Scientist: The target is an acyl carrier protein from Streptomycetaceae, one of the small helical proteins that carry growing acyl chains. The site is chemically mixed: acidic side chains sit among greasy ones, with exposed loop backbone between them. A binder has to satisfy charge without giving up hydrophobic contact. The starting point is a nanobody, and both chains are numbered sequentially from their first residue.

Target sequence: MHVPPKEKLIEELREFYASELEYPVDVVTADSEFEAELGVDSLHQITLLGWALERYGFSDVIDGLRAPEYATVTAVADLVLSLAEDR
Starting nanobody: EVQLVESGGGLVEAGGSLRLSCVASGLNLDNYIMAWFRQVPGQEREFVSHINWRTGRTYYADSVKGRFTISRDNAKNAMYLQMNELKPDDTAVYYCAAFELAGGRKYGRKPLSFWGQGTQVTVSS

Here is the predicted structure of the unmutated complex.
């Protein structure tokens, strides 16, 4: 999987999260907080984060991460870009 | 019975203002995101704005940001859209919608969503 530029990555992640959560994509903005605003609990956030990372080829990374630090689509996008920078 | 009823649409000259209302009955809005969408016949429905009922956090489409304001009145179970600086491109049928939050769903049940019947807004031709 290629990691696109941030703007496109955010759009792809918005679509991914909207699909998995069964929200219209317009409801899932780049800065919507998964728990406080979209009602996604911590366990569900961890599961979705793991799947998002797998989409871009970053298996096994989740074991070292804390879901609350990646509580928006923008935060997940920044994580993906950081991981891509390291290889 | 869940109902979302829009009102406040009408004909207005460009540059004018309108205030739309959506009254919800039969629904505990604390577990919902409430939204405004609009649609021109023959085109796809366009997102306008939404509000998380419990937190009050609001979001706007870029095309209406700075001109439209979404708000709520918890006591009346009502949502509003204040539309200022109206343009002909804002002409559409405006729909109120409610989308169930993920955390409010019973295990294994599909999310609920509800839509009003729409109210026409026409900005001078």
């Amino acid at each position: 999987m290629h990691v696109p530029p941030k703007e496109k990555l955010i759009e792809e992640l918005r679509e991914f999260y909207a699909s998995e959560l069964e929200y219209p994509v317009d409801v899932v903005t780049a800065d919507s907080e998964f728990e406080a605003e979209l009602g996604v609990d911590s366990l569900h956030q961890i599961t979705l984060l793991g799947w998002a990372l797998e989409r871009y080829g970053f298996s096994d990374v989740i074991d070292g991460l804390r879901a609350p630090e990646y509580a928006t689509v923008t935060a997940v996008a920044d994580l993906v870009l950081s991981l891509a920078e390291d290889r | 019975e869940v109902q979302l009823v829009e009102s406040g649409g009408g004909l207005v000259e460009a540059g004018g203002s309108l205030r739309l209302s959506c009254v919800a009955s039969g629904l505990n809005l604390d577990n919902y995101i409430m939204a405004w969408f609009r649609q021109v016949p023959g085109q796809e429905r366009e997102f306008v704005s939404h509000i998380n009922w419990r937190t009050g956090r609001t979001y706007y489409a870029d095309s209406v940001k700075g001109r439209f304001t979404i708000s709520r009145d918890n006591a009346k179970n009502a949502m509003y859209l204040q539309m200022n600086e109206l343009k002909p491109d804002d002409t559409a049928v405006y729909y109120c919608a409610a989308f169930e939050l993920a955390g409010g769903r019973k295990y294994g049940r599909k999310p609920l969503s509800f839509w009003g019947q729409g109210t026409q807004v026409t900005v001078s031709s």

Colleague: One caution first: a structure prediction model supplies every pose and every binding outcome we discuss, and none of it is measured. Each variant is compared with the parent sequence, meaning the best design up to that point.

Scientist: Start with Phe99 in CDR3. Weaker or stronger: the binder with F99I?

Colleague: Weaker, by prediction, so the parent sequence stands. The binder's Phe99 lies against the target's Pro24 and Val27. With Ile99 the model finds no pose it trusts, so the new contacts can't be read. Ile is greasy but has no aromatic ring, and that loss may be what hurts.

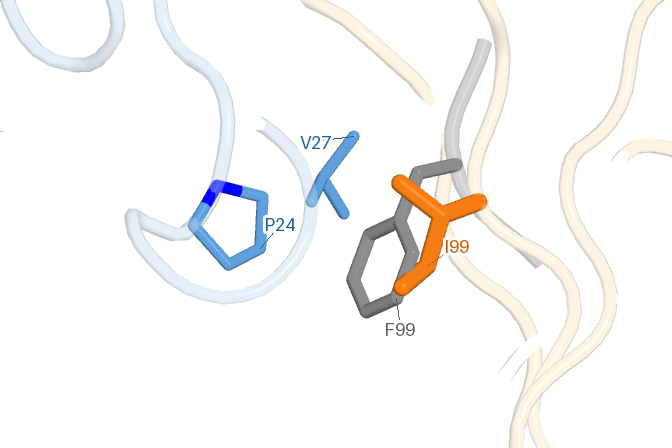
Close-up of F99I, with the old side chain in gray, the new one in orange and the target's Pro24 and Val27 in blue. Here and below, any dashes link polar atoms that lie close in one sampled model; the text follows the consensus of the predictions, so the two can differ.

Scientist: Three residues along the same loop is Ala102. For the A102M variant, indicate the direction of any change in binding to the target.

Colleague: No directional change is predicted, and the parent sequence is kept. Ala102 touches the target's Tyr23 and hydrogen-bonds to it through its own backbone. Met102 keeps that bond. Around it, the binder's Arg105 gains a salt bridge with the target's Glu22, while Gly103 trades its backbone bond with Gly39 for one to Tyr23. The gains and losses plausibly cancel.

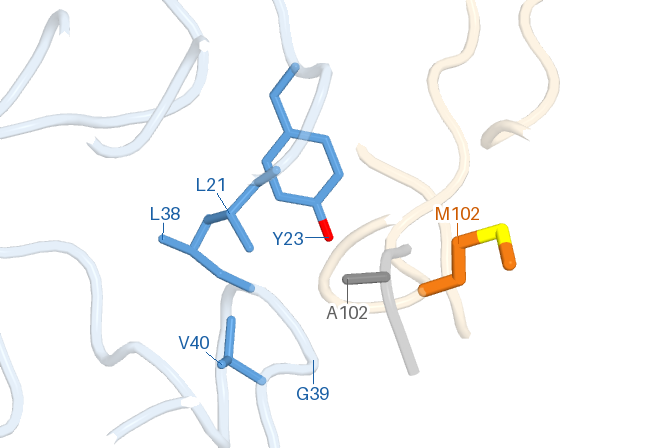
Close-up of A102M beside the target's Leu21, Tyr23, Leu38, Gly39 and Val40.

Scientist: Now a triple, T55D/A102P/G103S, with one mutation in CDR2 and two in CDR3. Could you give me your best estimate of whether it strengthens, weakens or preserves binding to the target?

Colleague: Weakens, by this computed estimate, and the parent sequence remains. Thr55 only grazes the target's Ala36 and Glu37, whereas Ala102 and Gly103 make backbone hydrogen bonds to Tyr23 and Gly39. The variant has no dependable pose. Asp55 would put a negative charge near Glu37, and Pro102 has no backbone N-H to offer; either could contribute, but the three mutations can't be separated.

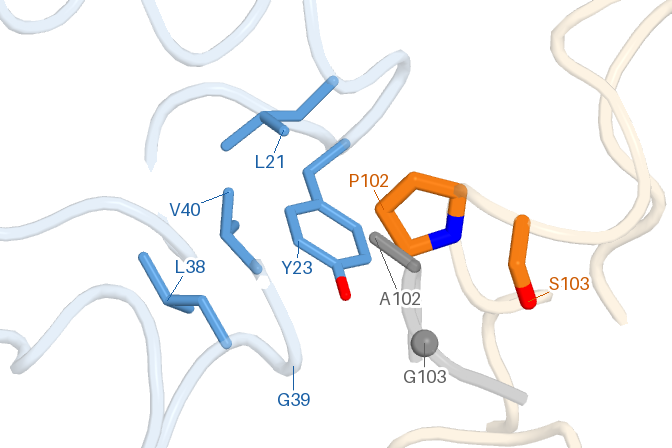
Close-up of A102P and G103S near the target's Leu21, Tyr23, Leu38, Gly39 and Val40.

Scientist: Leu101 is next, also in CDR3. Relative to the parent sequence, would L101N be expected to raise or lower binding to the target?

Colleague: Lower it, most likely, so the parent sequence doesn't change. Leu101 rests on the target's Leu38, a greasy pair. No clear pose emerges for Asn101, whose polar side chain is probably a poor partner for that leucine.

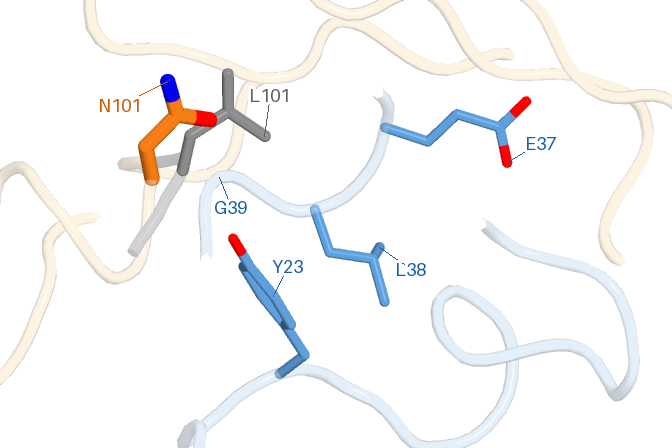
Close-up of L101N near the target's Tyr23, Glu37, Leu38 and Gly39.

Scientist: Back to CDR2 and Trp53. How does W53L change affinity for the target?

Colleague: It probably raises it, and W53L becomes the parent sequence. Neither Trp53 nor Leu53 holds a steady contact with the target, so the benefit is indirect at best. Nearby, the binder's Thr55 now hydrogen-bonds to Glu37 and Ile33 reaches Tyr23, but Arg54 loses its bond to the backbone of Ala36 and Phe99 loses Val27. Those shifts don't clearly explain the gain.

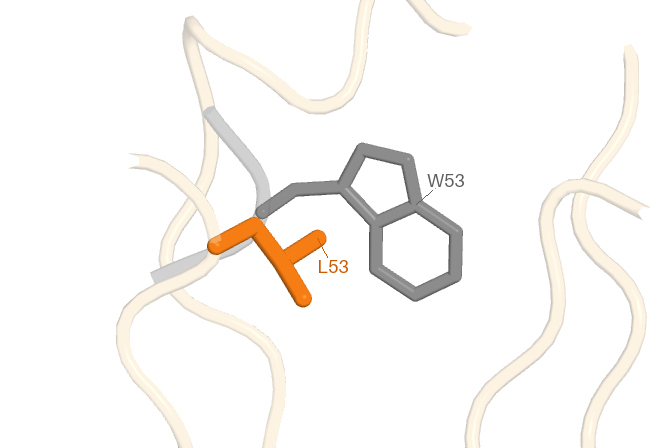
Close-up of W53L, where no target residue is close enough to be drawn.

Scientist: With Leu53 in place, return to position 101 and try a charge. Would L101R disrupt binding to the target?

Colleague: Yes, binding is predicted to be disrupted, and the parent sequence holds. Leu101 gives up its packing on the target's Leu38, and the Arg101 side chain hydrogen-bonds to the backbone of Glu35 instead. That one polar contact seems not to repay the lost greasy one.

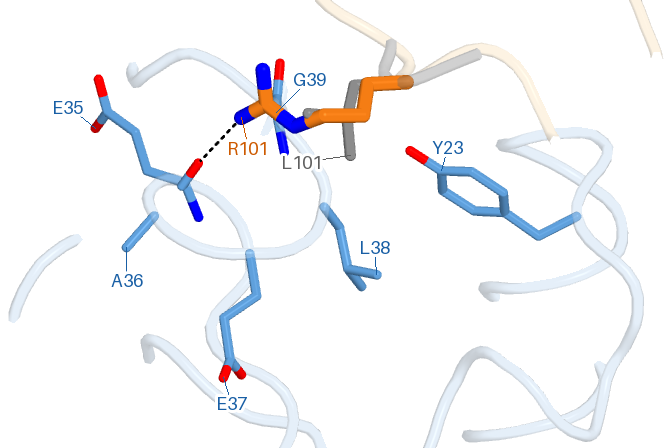
Close-up of L101R near the target's Tyr23, Glu35, Ala36, Glu37, Leu38 and Gly39.

Scientist: Then a conservative change at the same place. Weaker or stronger: the binder with L101V?

Colleague: Weaker, the model predicts, so Leu101 stays. Val101 still packs on the target's Leu38, and Phe99 regains Val27. However, the binder's His50 lets go of Val27, and Arg105 loses its hydrogen bond to the backbone of Leu21. Val is smaller than Leu, so it may simply fill less space here.

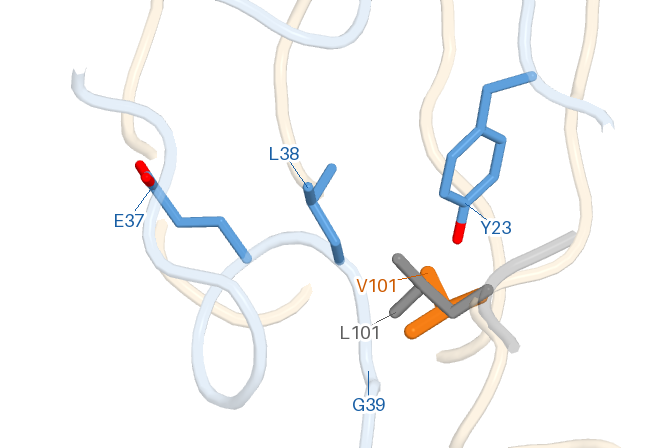
Close-up of L101V near the target's Tyr23, Glu37, Leu38 and Gly39.

Scientist: Another triple: R57K in CDR2, with F99M and P111V in CDR3. For the R57K/F99M/P111V variant, indicate the direction of any change in binding to the target.

Colleague: Downward: binding is predicted to deteriorate badly, and the parent sequence survives. Arg57 forms a salt bridge with the target's Glu37 and hydrogen-bonds to the backbone of Asp31; Phe99 sits on Pro24, and Pro111 on Glu22. None of the replacements has a readable pose. Lys57 keeps the positive charge, so charge alone evidently can't rescue the set, but no single mutation can be blamed.

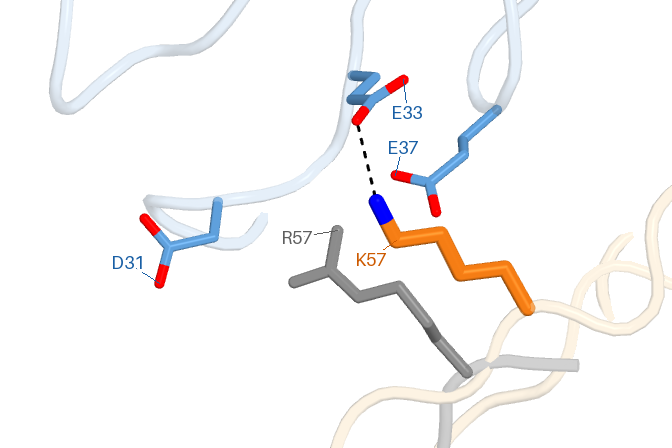
Close-up of R57K near the target's Asp31, Glu33 and Glu37.

Scientist: I33Y in CDR1 comes with R57V and Y59L in CDR2. Could you give me your best estimate of whether I33Y/R57V/Y59L strengthens, weakens or preserves binding to the target?

Colleague: Weakens, by this modelled estimate, and heavily; the parent sequence is retained. Ile33 packs on the target's Tyr23 and Val27, while Tyr59 packs on Thr29 and hydrogen-bonds to Glu37. The variant's own contacts are unresolved. Val57 and Leu59 can't replace Arg57's charge or Tyr59's hydroxyl beside acidic Glu37, a likely part of the loss, though the contributions stay entangled.

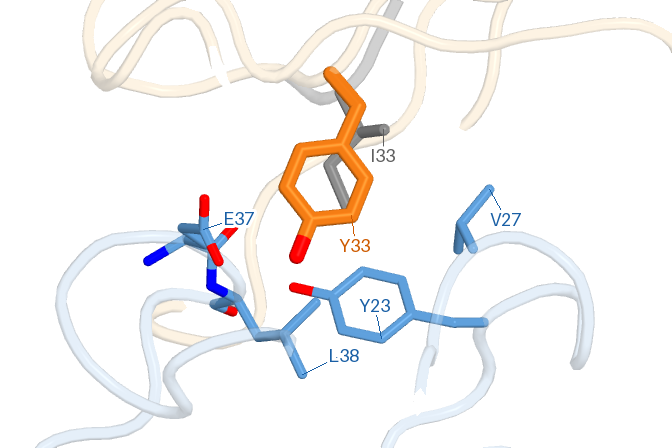
Close-up of I33Y, the variant laid onto the earlier design's pose, with the target's Tyr23, Val27, Glu37 and Leu38.

Scientist: Ile99 reappears, this time with two other CDR3 mutations. Relative to the parent sequence, would F99I/G103N/R105Y be expected to raise or lower binding to the target?

Colleague: Lower it, most likely, and by a wide margin, so nothing is carried forward. At stake are Phe99 on the target's Pro24, Gly103's backbone bond with Gly39, and the Arg105 side chain's bond to the backbone of Leu21. No trustworthy pose shows what takes their place. F99I is unfavorable alone in the original background, but the shares of the other two are unknown.

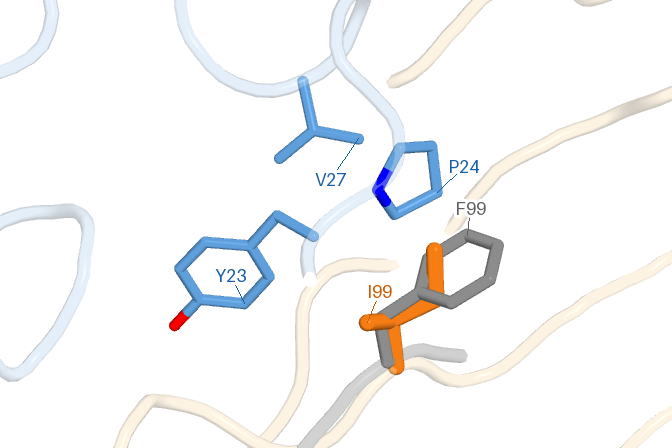
Close-up of F99I near the target's Tyr23, Pro24 and Val27.

Scientist: Suppose position 99 keeps its ring and only gains a hydroxyl. How does F99Y change affinity for the target?

Colleague: It probably lowers it, and the predicted drop is large; Phe99 stays in the parent sequence. Phe99 packs on the target's Pro24, and Tyr99 yields no settled pose. An aromatic ring is therefore not enough by itself. The added polar group may be unwelcome in this greasy contact.

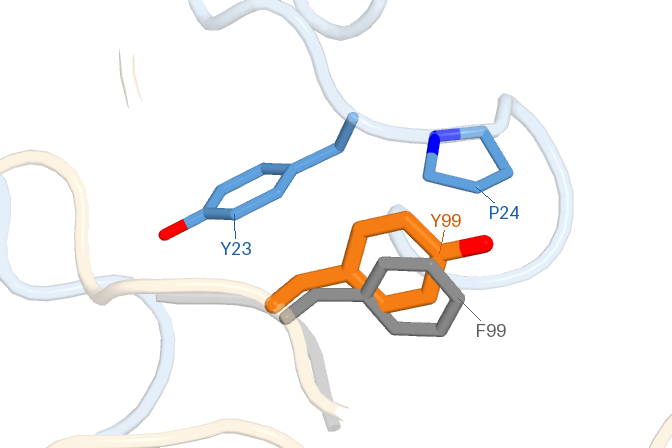
Close-up of F99Y near the target's Tyr23 and Pro24.

Scientist: Over to Asn52 in CDR2. Would N52Y disrupt binding to the target?

Colleague: No, it is predicted to enhance binding, and N52Y joins the parent sequence. The Asn52 side chain hydrogen-bonds to the backbone of the target's Glu37. Tyr52 bonds instead to Ser32 and the backbone of Val27, and packs on Ser32, Glu37 and Leu38. Arg57 loses its packing on Glu37, and Tyr59 its hydrogen bond there. A larger side chain that is both aromatic and polar seems to suit this mixed patch.

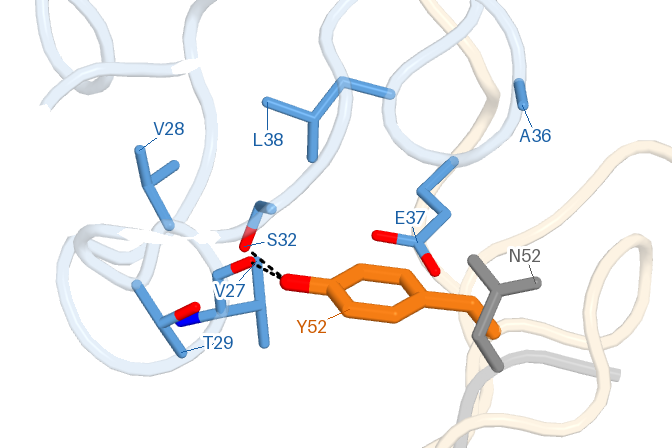
Close-up of N52Y near the target's Val27, Val28, Thr29, Ser32, Ala36, Glu37 and Leu38.

Scientist: If an aromatic helps there, consider a bigger one. Weaker or stronger: the binder with Y52W?

Colleague: Weaker, in the model's view, so Tyr52 stays. Trp52 packs on the target's Thr29, Ser32 and Glu37 but loses Leu38 and both hydrogen bonds, to Ser32 and to the backbone of Val27. Arg57 gains a salt bridge with Asp31, apparently too little to compensate. Bulk probably can't stand in for Tyr's hydroxyl.

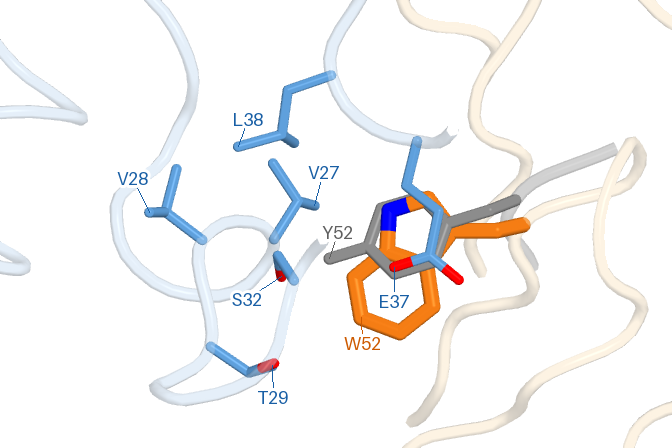
Close-up of Y52W near the target's Val27, Val28, Thr29, Ser32, Glu37 and Leu38.

Scientist: Arg101 returns, now with two CDR3 companions. For the L101R/K110I/P111T variant, indicate the direction of any change in binding to the target.

Colleague: Upward: binding is predicted to improve, and all three enter the parent sequence. Arg101 now packs on the target's Tyr23 and Gly39 and hydrogen-bonds to His44. The Thr111 side chain bonds to the backbone of Leu21 and packs on Glu22 and Tyr23, where Pro111 touched only Glu22. Ile110, like Lys110, has no steady contact. Backbone bonds from Ala102 and Gly103 are lost. L101R alone is unfavorable in an earlier background, so the setting seems to matter, but which change supplies the gain is unresolved.

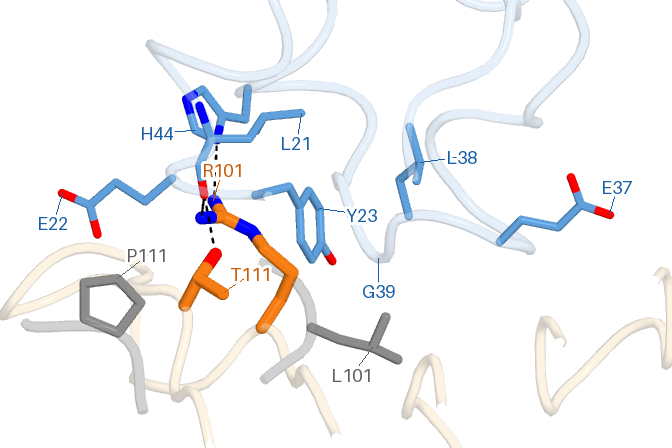
Close-up of L101R and P111T near the target's Leu21, Glu22, Tyr23, Glu37, Leu38, Gly39 and His44.

Scientist: Next, Y32F in CDR1 with Y107L and S113T in CDR3. Could you give me your best estimate of whether Y32F/Y107L/S113T strengthens, weakens or preserves binding to the target?

Colleague: Strengthens, by this predicted estimate, and the trio is carried forward. Neither tyrosine has a steady contact beforehand. Phe32 packs on the target's Glu37, Leu38 and Gly39, and Leu107 on His44, Thr47, Leu48 and Trp51. Residue 113 has no steady contact before or after. New greasy contact is the likely source, though its split between Phe32 and Leu107 is unknown.

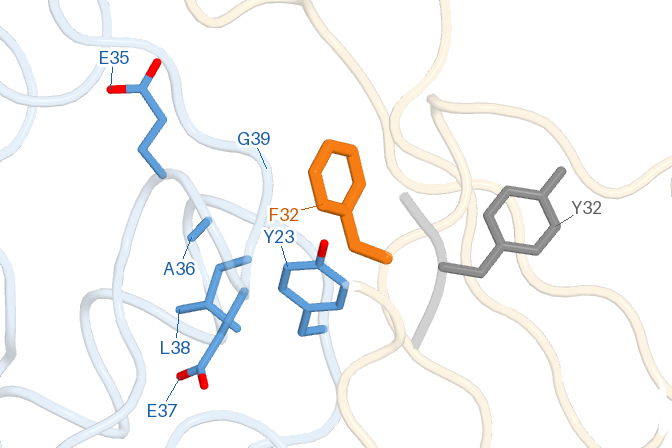
Close-up of Y32F near the target's Tyr23, Glu35, Ala36, Glu37, Leu38 and Gly39.

Scientist: Now F32Y and Y52N restore two starting residues, and T111P restores a third. Relative to the parent sequence, would F32Y/Y52N/T111P be expected to raise or lower binding to the target?

Colleague: Lower it, most likely, and severely; the parent sequence is unchanged. The trio puts at risk Phe32's packing on the target's Glu37, Leu38 and Gly39, Tyr52's hydrogen bonds to Ser32 and the backbone of Val27, and Thr111's bond to the backbone of Leu21. The model can't place the replacements reliably. Losing greasy and polar contacts together would fit the result, without ranking the three.

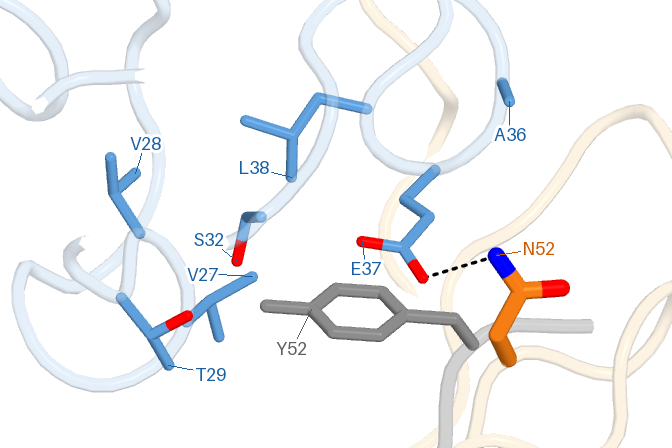
Close-up of Y52N near the target's Val27, Val28, Thr29, Ser32, Ala36, Glu37 and Leu38.

Scientist: And F32N/T55H/L107T, spanning all three CDRs: how does it change affinity for the target?

Colleague: It probably lowers it, again by a large margin, and the parent sequence stays put. Phe32 and Leu107 cover the greasy contacts just described, and Thr55 hydrogen-bonds to the target's Glu37. The variant's pose is too uncertain to interpret. Asn32 and Thr107 are more polar than what they replace, a plausible weakness on greasy ground; His55's part can't be isolated.

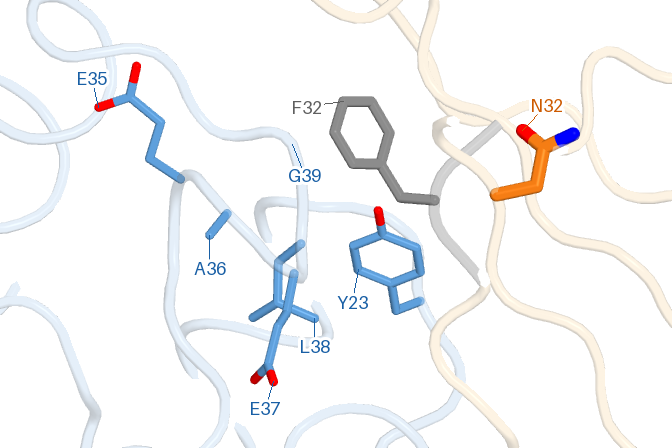
Close-up of F32N near the target's Tyr23, Glu35, Ala36, Glu37, Leu38 and Gly39.

Scientist: So which sequence comes out on top overall?

Colleague: The one carrying Y32F, N52Y, W53L, L101R, Y107L, K110I, P111T and S113T. It is predicted to bind far better than the starting nanobody, with a confident modelled interface, though real binding remains unknown.

Best design: EVQLVESGGGLVEAGGSLRLSCVASGLNLDNFIMAWFRQVPGQEREFVSHIYLRTGRTYYADSVKGRFTISRDNAKNAMYLQMNELKPDDTAVYYCAAFERAGGRKLGRITLTFWGQGTQVTVSS

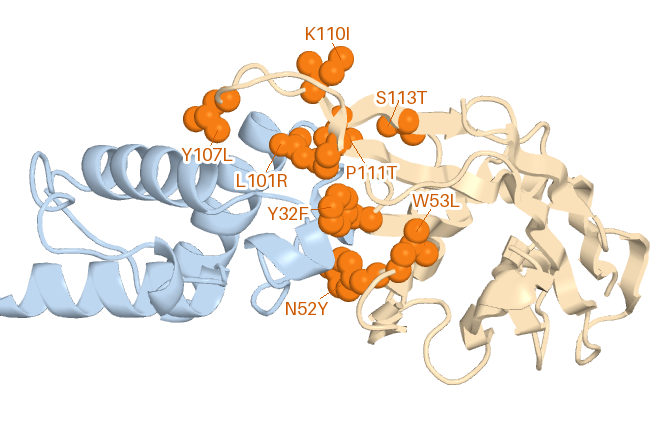
The whole final complex, with the target in pale blue, the binder in pale orange and the side chains that differ from the start as orange spheres.

Scientist: What does this target want from a binder, then?

Colleague: The predictions favor matching each patch in kind. At position 99 they favor Phe, against the target's Tyr23 and Pro24; Ile and Tyr each look worse alone. At 52 they favor Tyr, which combines ring and hydroxyl, over both Asn and Trp. At 53, Leu beats Trp for reasons the contacts don't show.

Greasy side chains at 32 and 107 appear to suit Leu38 and the His44 to Trp51 stretch, but they arrive together and are only challenged in combinations. Arg57 faces Glu37 and Asp31, so keeping it is sensible, though it is never tested alone. Position 101 depends on its surroundings: Leu outdoes Asn, Arg and Val in earlier backgrounds, while Arg succeeds only alongside K110I and P111T.

As for what to avoid, the predictions count against altering Phe99 and against trading Tyr52's hydrogen bonds for bulk. More tentatively, they caution against polar replacements at 32 and 107, and against an added negative charge beside Glu37.